Q: The target is an ATP-cone domain-containing protein from a marine sediment metagenome, with this sequence: MSDKKKSKVSVLHKVVRKVFKAKTIDEARNFIRECLESSKINEEDKQTMLDEITQITTLEKIHQYISNAILAYEGDRVI

The starting design is a 79-residue minibinder: SEEEEEAEKVLSLSQIRARIRRSARRIERGEGPNFTQRILLYDYLQLRENPSPENRRLIRYIRRLARMNQRVIDAQAAQ

In silico complex, binder last:
């Protein structure tokens, strides 16, 4: 049953797609910042994540970072 | 890429369950762990959009698989 065809893609889903399609590390970092700004995580954790993405220098590692942040941690604390 | 485009497709619940089982086997075998993490992420994102008791159980399982898979990633990176 697929009555919800064309249902709204969540903000998180859209950001994840943008991060994986980004061509530069700066572009990927910017999309992650956008996600953090809209998240419900506390400001201390948000700042920690902002600092961490500055230390990551390759697209591959940024992709790993965002995947782990979403999958391995509680949703309210992470994007 | 074609693999990424296939991963992003909206799947039926039965297709998602089958893909989760394949991901579990790949984790046990240590095969393509970086790609497997992306697959788990797309499964998670789709299930998150349609909350139900079954989908919540699948999400908990996905998170367990992602933790197991991260250990595979870390172990291979240390070699």
């Amino acid at each position: 049953m697929s009555d919800k065809k064309k249902s709204k893609v969540s903000v998180l889903h859209k950001v994840v797609r943008k991060v994986f399609k980004a061509k530069t590390i700066d572009e990927a970092r910017n999309f992650i910042r956008e996600c953090l700004e809209s998240s419900k995580i506390n400001e201390e954790d948000k700042q920690t994540m902002l600092d961490e993405i500055t230390q990551i220098t390759t697209l591959e590692k940024i992709h790993q970072y965002i995947s782990n942040a979403i999958l391995a941690y509680e949703g309210d604390r992470v994007i | 890429s074609e693999e990424e485009e296939e991963a992003e497709k909206v799947l039926s619940l039965s297709q998602i369950r089958a893909r989760i089982r394949r991901s579990a086997r790949r984790i046990e075998r240590g095969e393509g762990p970086n790609f497997t993490q992306r697959i788990l992420l797309y499964d998670y994102l789709q299930l998150r959009e349609n909350p139900s008791p079954e989908n919540r159980r699948l999400i908990r399982y996905i998170r367990r698989l992602a933790r197991m898979n991260q250990r595979v990633i870390d172990a291979q990176a240390a070699q």

How does it sit?

A: Mainly through its third helix. Binder L41, Y44 and L45 cover a largely hydrophobic patch formed by target L12, H13, V16, F20, I70 and L71. Around it, binder N34, Q37, R38 and E49 make hydrogen bonds, and the fourth helix adds contacts near target L71. All structures and outcomes here come from computer prediction, not experiment.

Q: Binder R48 only grazes target L12 and I79, and N50, in a loop, has no steady contact. Do R48K and N50A make the binder stick better?

A: No, predicted binding stays roughly where it was, so neither is kept. K48 forms a salt bridge with target D76, while A50 has no lasting contact. An exposed ion pair may add little because water competes for both charges.

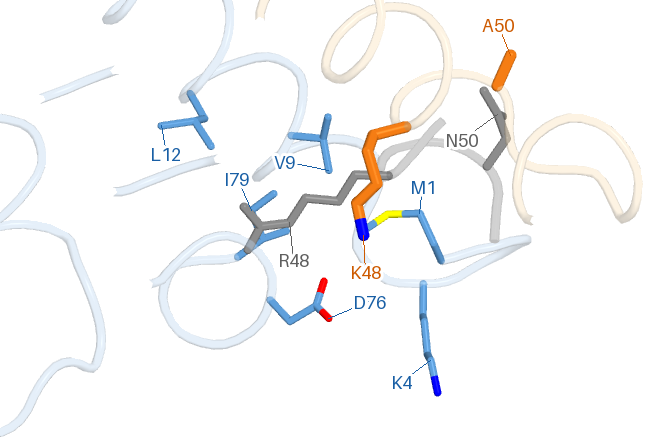
R48K and N50A with target V9, L12, D76 and I79; in close-ups, old side chains are gray, new ones orange and target residues blue. Each close-up shows one of several predicted models, with close polar atoms joined by dashes; the text counts only contacts that most of the models share.

Q: Binder Y44 rests on target I70 and L71, and L45 on L12, H13 and V16. What is expected of Y44R with L45E?

A: Binding is likely much impaired, and no reliable pose emerges. Charges placed against this hydrophobic surface would probably shed water without compensation.

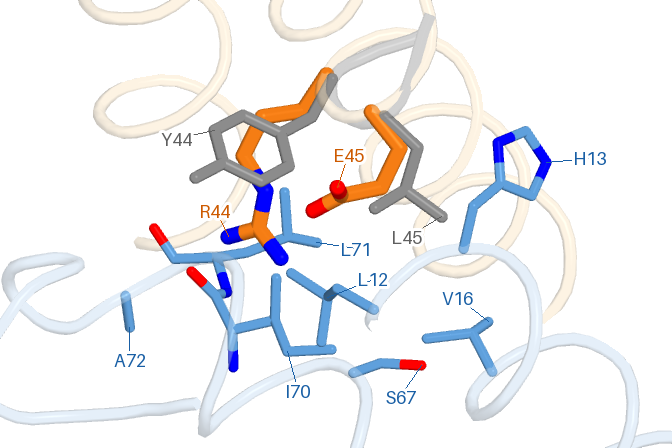
Y44R and L45E overlaid on the earlier pose, with target L12, H13, V16, I70 and L71.

Q: Binder Y42 just brushes target H13 and F20, and R48 is similarly peripheral. Does the Y42L, R48M design lose affinity?

A: No, it gains greatly in predicted affinity and becomes the best design so far. L42 packs against target R17 and F20, M48 skims M1 and V9, and binder E8 now reaches target K21. Leucine may fit where the bulkier tyrosine cannot, though neither mutation is tested alone.

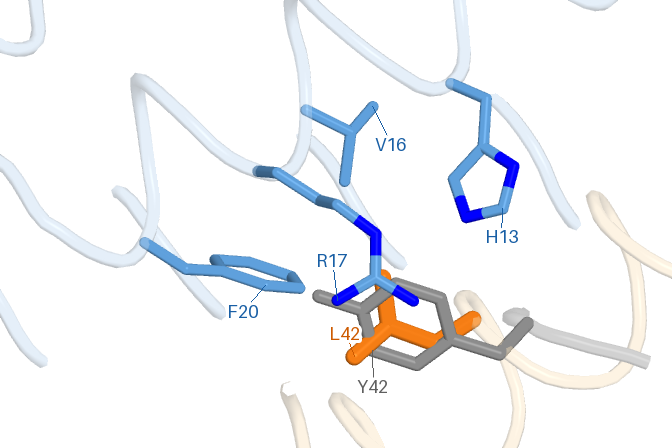
Y42L with target H13, V16, R17 and F20.

Q: Building on that design, binder L41 lies among target V16, F20, S67, I70 and L71, while M48 makes only glancing contact. Do L41E and M48A tighten binding?

A: No, predicted binding is far worse, with no dependable pose. Burying a carboxylate in the middle of the patch is the likelier cause.

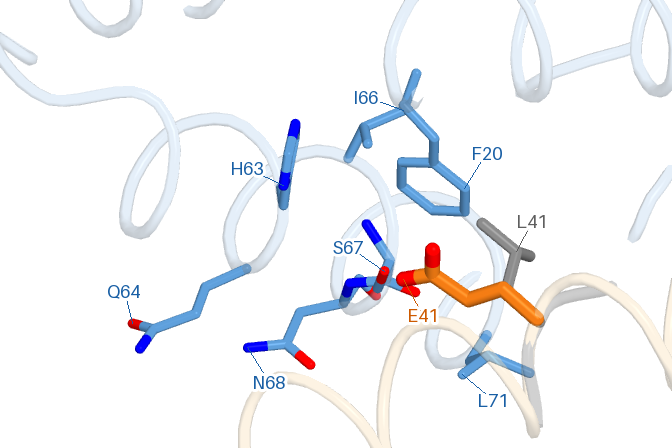
L41E overlaid on the earlier pose, with target F20, S67 and L71.

Q: Binder E8 forms a salt bridge with target K21, and Q37 hydrogen-bonds to target N68. What is the outlook for E8D with Q37R?

A: Likely much weaker than the best design so far, and the binder's placement is uncertain. Aspartate may be too short to reach the lysine, or arginine too large for its site.

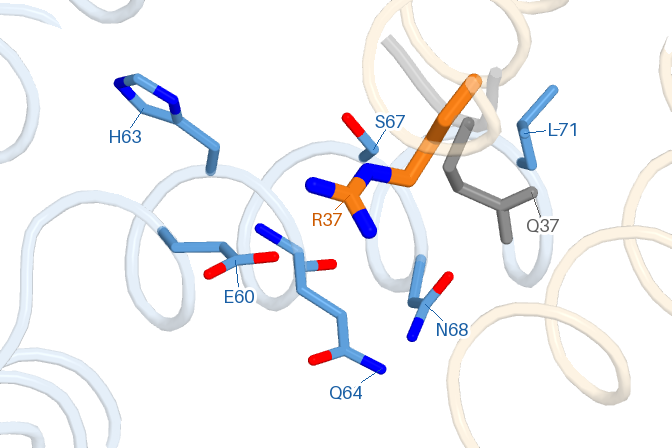
Q37R with target Q64, S67, N68 and L71.

Q: Binder Y44 covers target I70 and L71, and L45 covers L12, H13 and V16. Do Y44N and L45Q cost affinity?

A: Yes, a large loss is predicted, without a trustworthy pose. These amides are neutral, suggesting that the pair needs hydrophobic surface and that avoiding charge is not enough.

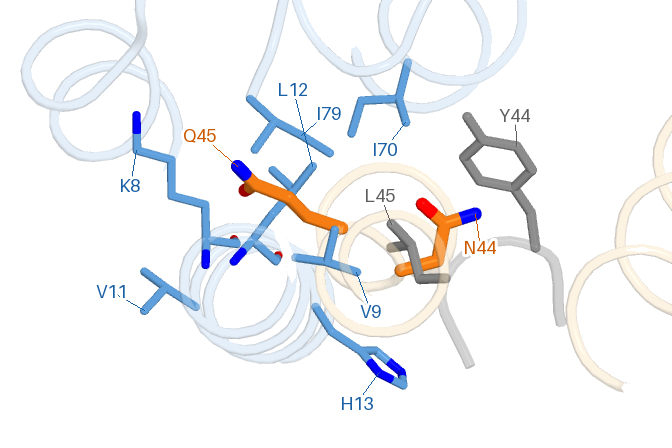
Y44N and L45Q overlaid on the earlier pose, with target L12, H13 and I70.

Q: Binder Q46 hardly touches target H13, while E49 hydrogen-bonds to it and lies against V9 and S10. Do Q46R and E49T improve binding?

A: No, predicted binding falls sharply. T49 retains only target V9, R46 still just grazes H13, and binder E8 loses its salt bridge to target K21. Threonine probably lacks the reach, and added positive charge may be unwelcome near target R17.

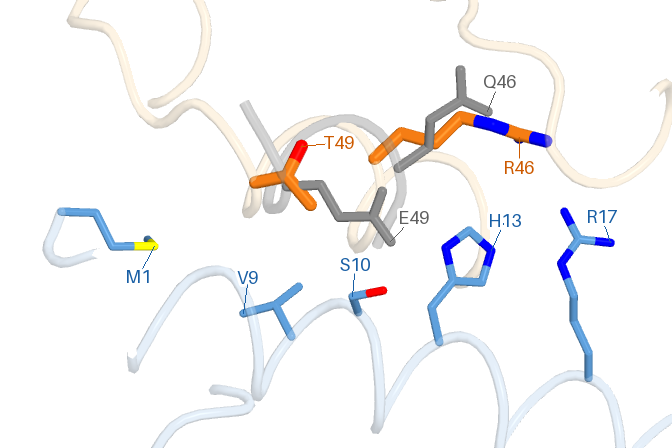
Q46R and E49T with target V9, S10, H13 and R17.

Q: Binder L41 contacts target V16, F20, S67, I70 and L71, and Y44 shares the last two. What is expected of L41M with Y44F?

A: Binding is likely improved, making this the best design so far. M41 keeps all of leucine's partners except V16, and F44 rests on I70. Binder L45 now also reaches target I70, and Q46 settles against target H13. Both mutations preserve hydrophobicity and may let the helix seat more closely, but their contributions cannot be separated.

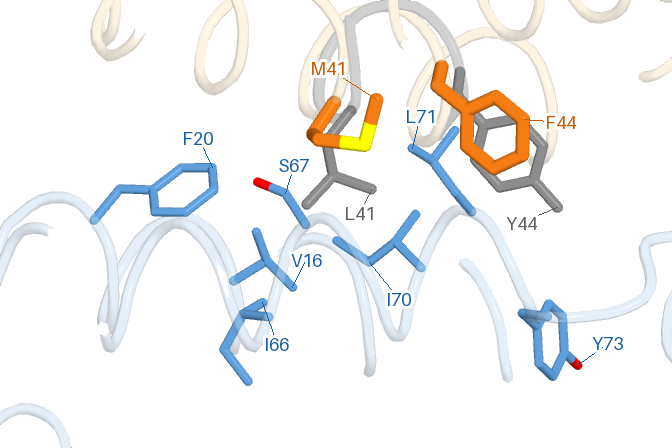
L41M and Y44F with target V16, F20, S67, I70 and L71.

Q: In this new background, binder R38 lies against target F20 and H63, hydrogen-bonding to the latter, and A66 touches target L71. Do R38M and A66T lose affinity?

A: Yes, predicted affinity drops steeply, and no convincing pose remains. Methionine cannot supply arginine's hydrogen bond, and threonine may crowd L71.

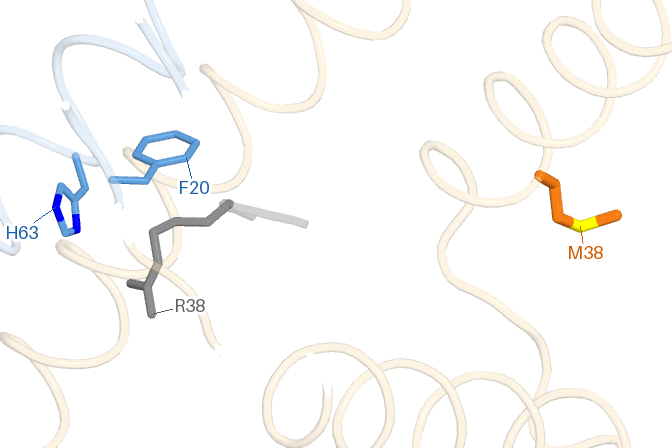
R38M overlaid on the earlier pose, with target F20 and H63.

Q: Binder R38 engages target F20 and H63, and M48 now rests on target I79. Do R38E and M48R help the binder stick?

A: No, predicted binding is worse. E38 forms a salt bridge with target R17, and R48 another with target E74, but the pose shifts and binder N34 loses its hydrogen bonds to target E60 and Q64. The new ion pairs apparently do not repay that disruption.

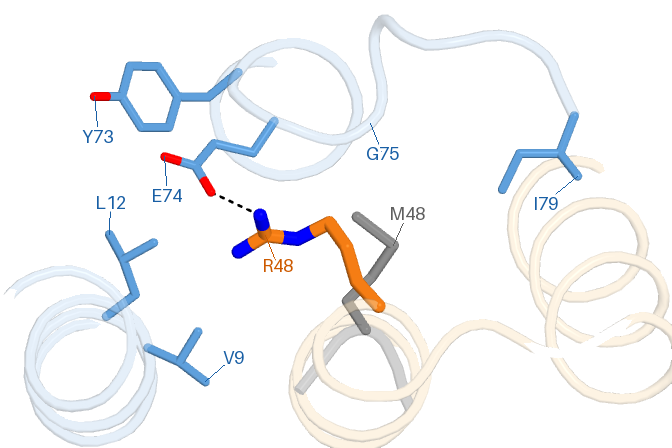
M48R with target Y73, E74 and I79.

Q: Binder N34 hydrogen-bonds to target E60 and Q64, and L42 sits against target R17 and F20. How should N34L with L42Y fare?

A: Binding is likely far weaker. L34 touches the same partners but cannot hydrogen-bond through its side chain, and Y42 merely brushes F20. This fits the earlier hint that leucine suits position 42, though either mutation could be responsible.

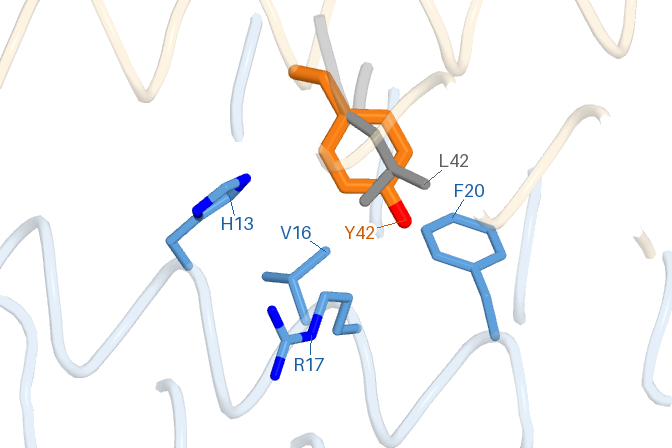
L42Y with target H13, V16, R17 and F20.

Q: Binder R38 spans target F20 and H63, and F44 covers target I70. Is affinity lost with R38T and F44A?

A: Yes, heavily in the prediction, which yields no settled pose. Both replacements are much smaller and probably leave hydrophobic target surface uncovered.

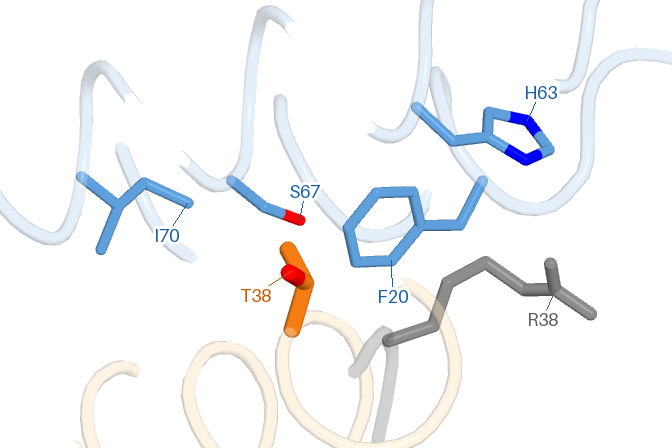
R38T overlaid on the earlier pose, with target F20, H63, S67 and I70.

Q: On the binder's first helix, E4 and E8 form salt bridges with target K23 and K21, respectively. Do E4S and E8A strengthen binding?

A: No, predicted binding is much worse. S4 skims target F20 and A8 touches R17 and K21, but both salt bridges are gone. Though peripheral, these acids seem to matter, at least together, beside this positively charged stretch.

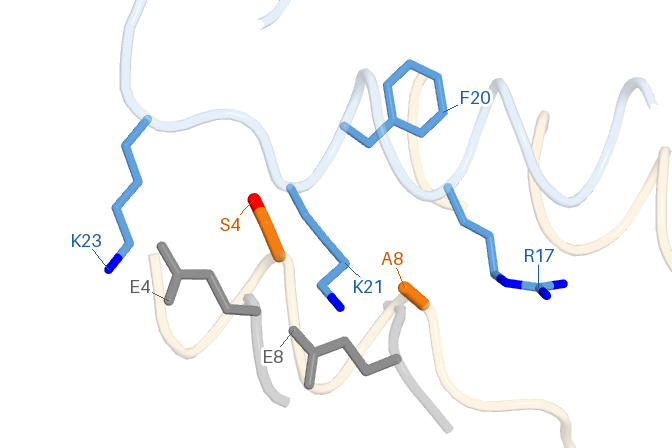
E4S and E8A with target R17, F20, K21 and K23.

Q: Binder R38 contacts target F20 and H63, and L45 contacts L12, H13, V16 and I70. What is the forecast for R38M with L45M?

A: Likely a severe loss. The pose shifts: M38 meets target F20 and K21 but not H63, M45 loses V16, and binder N34 loses its bonds to target E60 and Q64. As with R38E, this suggests arginine helps hold that end of the helix in place.

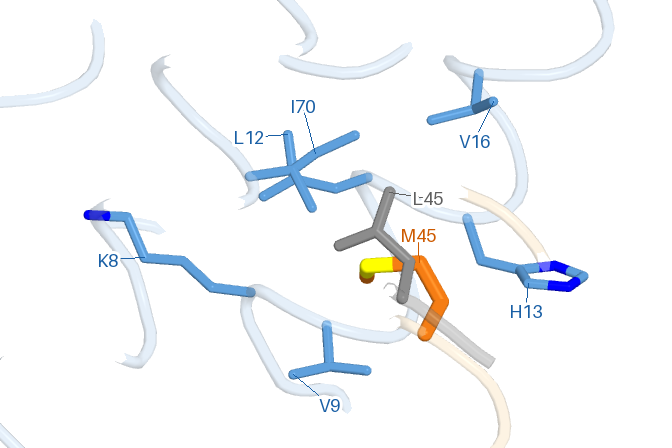
L45M with target L12, H13, V16 and I70.

Q: Binder F44 lies on target I70, and E49 touches V9 and S10 while hydrogen-bonding to H13. Do F44W and E49K give up affinity?

A: Yes, a great deal of predicted affinity. W44 spreads over target I70, L71 and E74, and K49 still bonds to H13 but leaves V9 and S10. Binder L45 loses target I70. Tryptophan may crowd its neighbor, or the charge reversal may suit this lysine-rich target poorly.

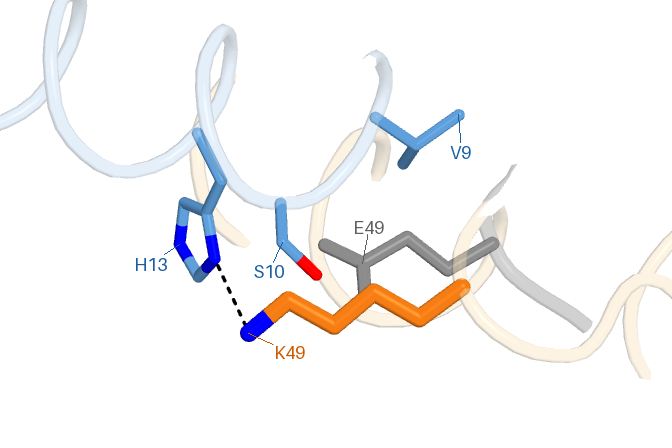
E49K with target V9, S10 and H13.

Q: Binder A7 scarcely reaches target R17, and R38 holds F20 and H63. Does A7E with R38M bind better?

A: No, predicted binding is far poorer, and the pose is unresolved. R38M now recurs in large losses with different partners, which casts suspicion on it without clearing A7E.

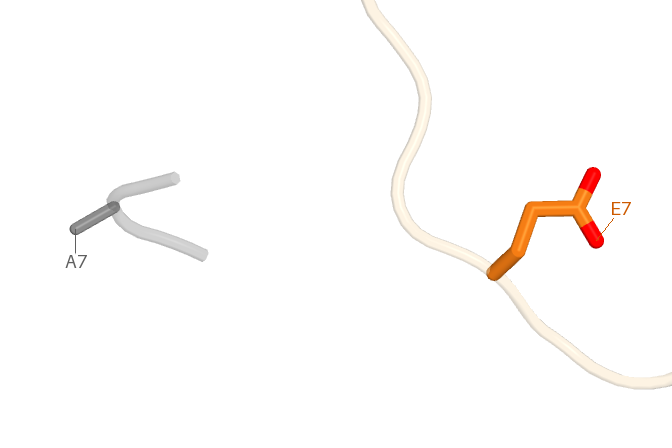
A7E overlaid on the earlier pose, with no target residue close enough to draw.

Q: Binder R38 and L42 share target F20, and also contact H63 and R17, respectively. What is expected of R38E with L42M?

A: Binding is likely greatly impaired. E38 keeps only F20, while M42 lies against target H13, V16 and R17. Binder N34 again loses its hydrogen bonds to target E60 and Q64, supporting the inference that they depend on R38.

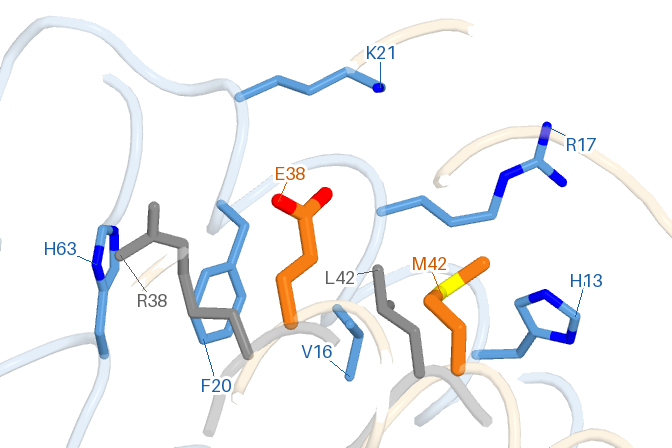
R38E and L42M with target H13, V16, R17, F20 and H63.

Q: Binder L45 nestles among target L12, H13, V16 and I70, and E49 meets V9, S10 and H13. Do L45R and E49I reduce affinity?

A: Yes, drastically in the prediction, with no credible pose. The pair puts charge on a hydrophobic site and removes a hydrogen-bonding group from the rim, and both probably hurt.

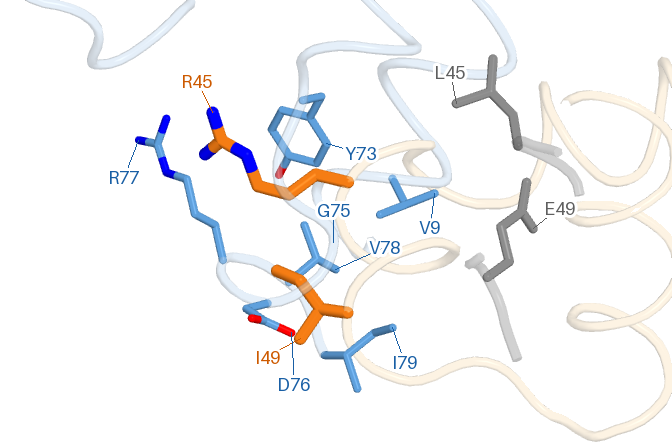
L45R and E49I overlaid on the earlier pose, with target V9, Y73 and I79.

Q: Binder A7 grazes target R17, and Q37 now only brushes target S67 and L71. Do A7I and Q37N make the binder stick better?

A: No, predicted binding is about the same, so neither is kept. I7 packs against target F20 and K21 and makes a backbone hydrogen bond to R17, while N37 bonds to S67. The contacts do not explain why no gain follows.

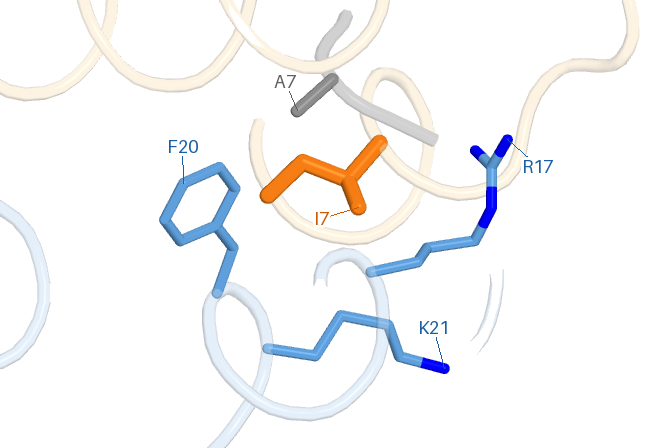
A7I with target R17, F20 and K21.

Q: Which design is best overall?

A: The one carrying L41M, Y42L, Y44F and R48M, predicted with a confident interface to bind far better than the start: SEEEEEAEKVLSLSQIRARIRRSARRIERGEGPNFTQRILMLDFLQLMENPSPENRRLIRYIRRLARMNQRVIDAQAAQ

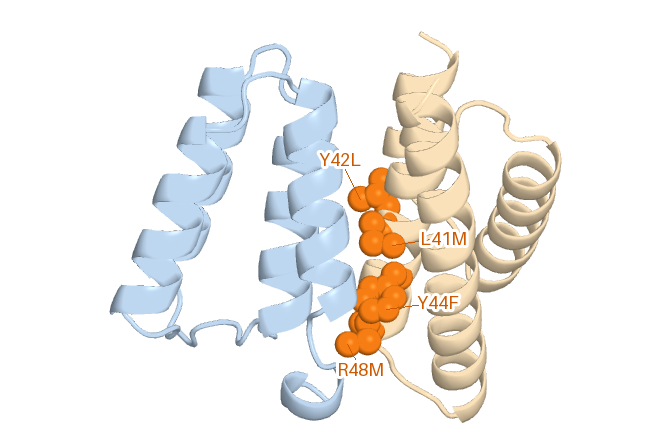
The final complex, with the target pale blue, the binder pale orange and side chains that differ from the start as orange spheres.

Q: What does this target want from a binder?

A: The predictions favor a helix with a hydrophobic center and polar anchors, although paired mutations leave individual roles uncertain. Binder M41, L42, F44 and L45 cover the patch around target L12, V16, F20, I70 and L71, with M48 at its edge. At one end, binder R38 reaches target F20 and H63, and N34 bonds to target E60 and Q64. At the other, binder E49 bonds to target H13. Glutamates at binder positions 4 and 8 complement target K23 and K21.

The predictions disfavor charged or strongly polar side chains at binder positions 41, 44 and 45, and designs that replace R38, N34 or those glutamates. Designs with tyrosine at 42, or alanine or tryptophan at 44, also fare poorly. New contacts at the rim appear to be worth less than keeping the center well fitted and its anchors intact.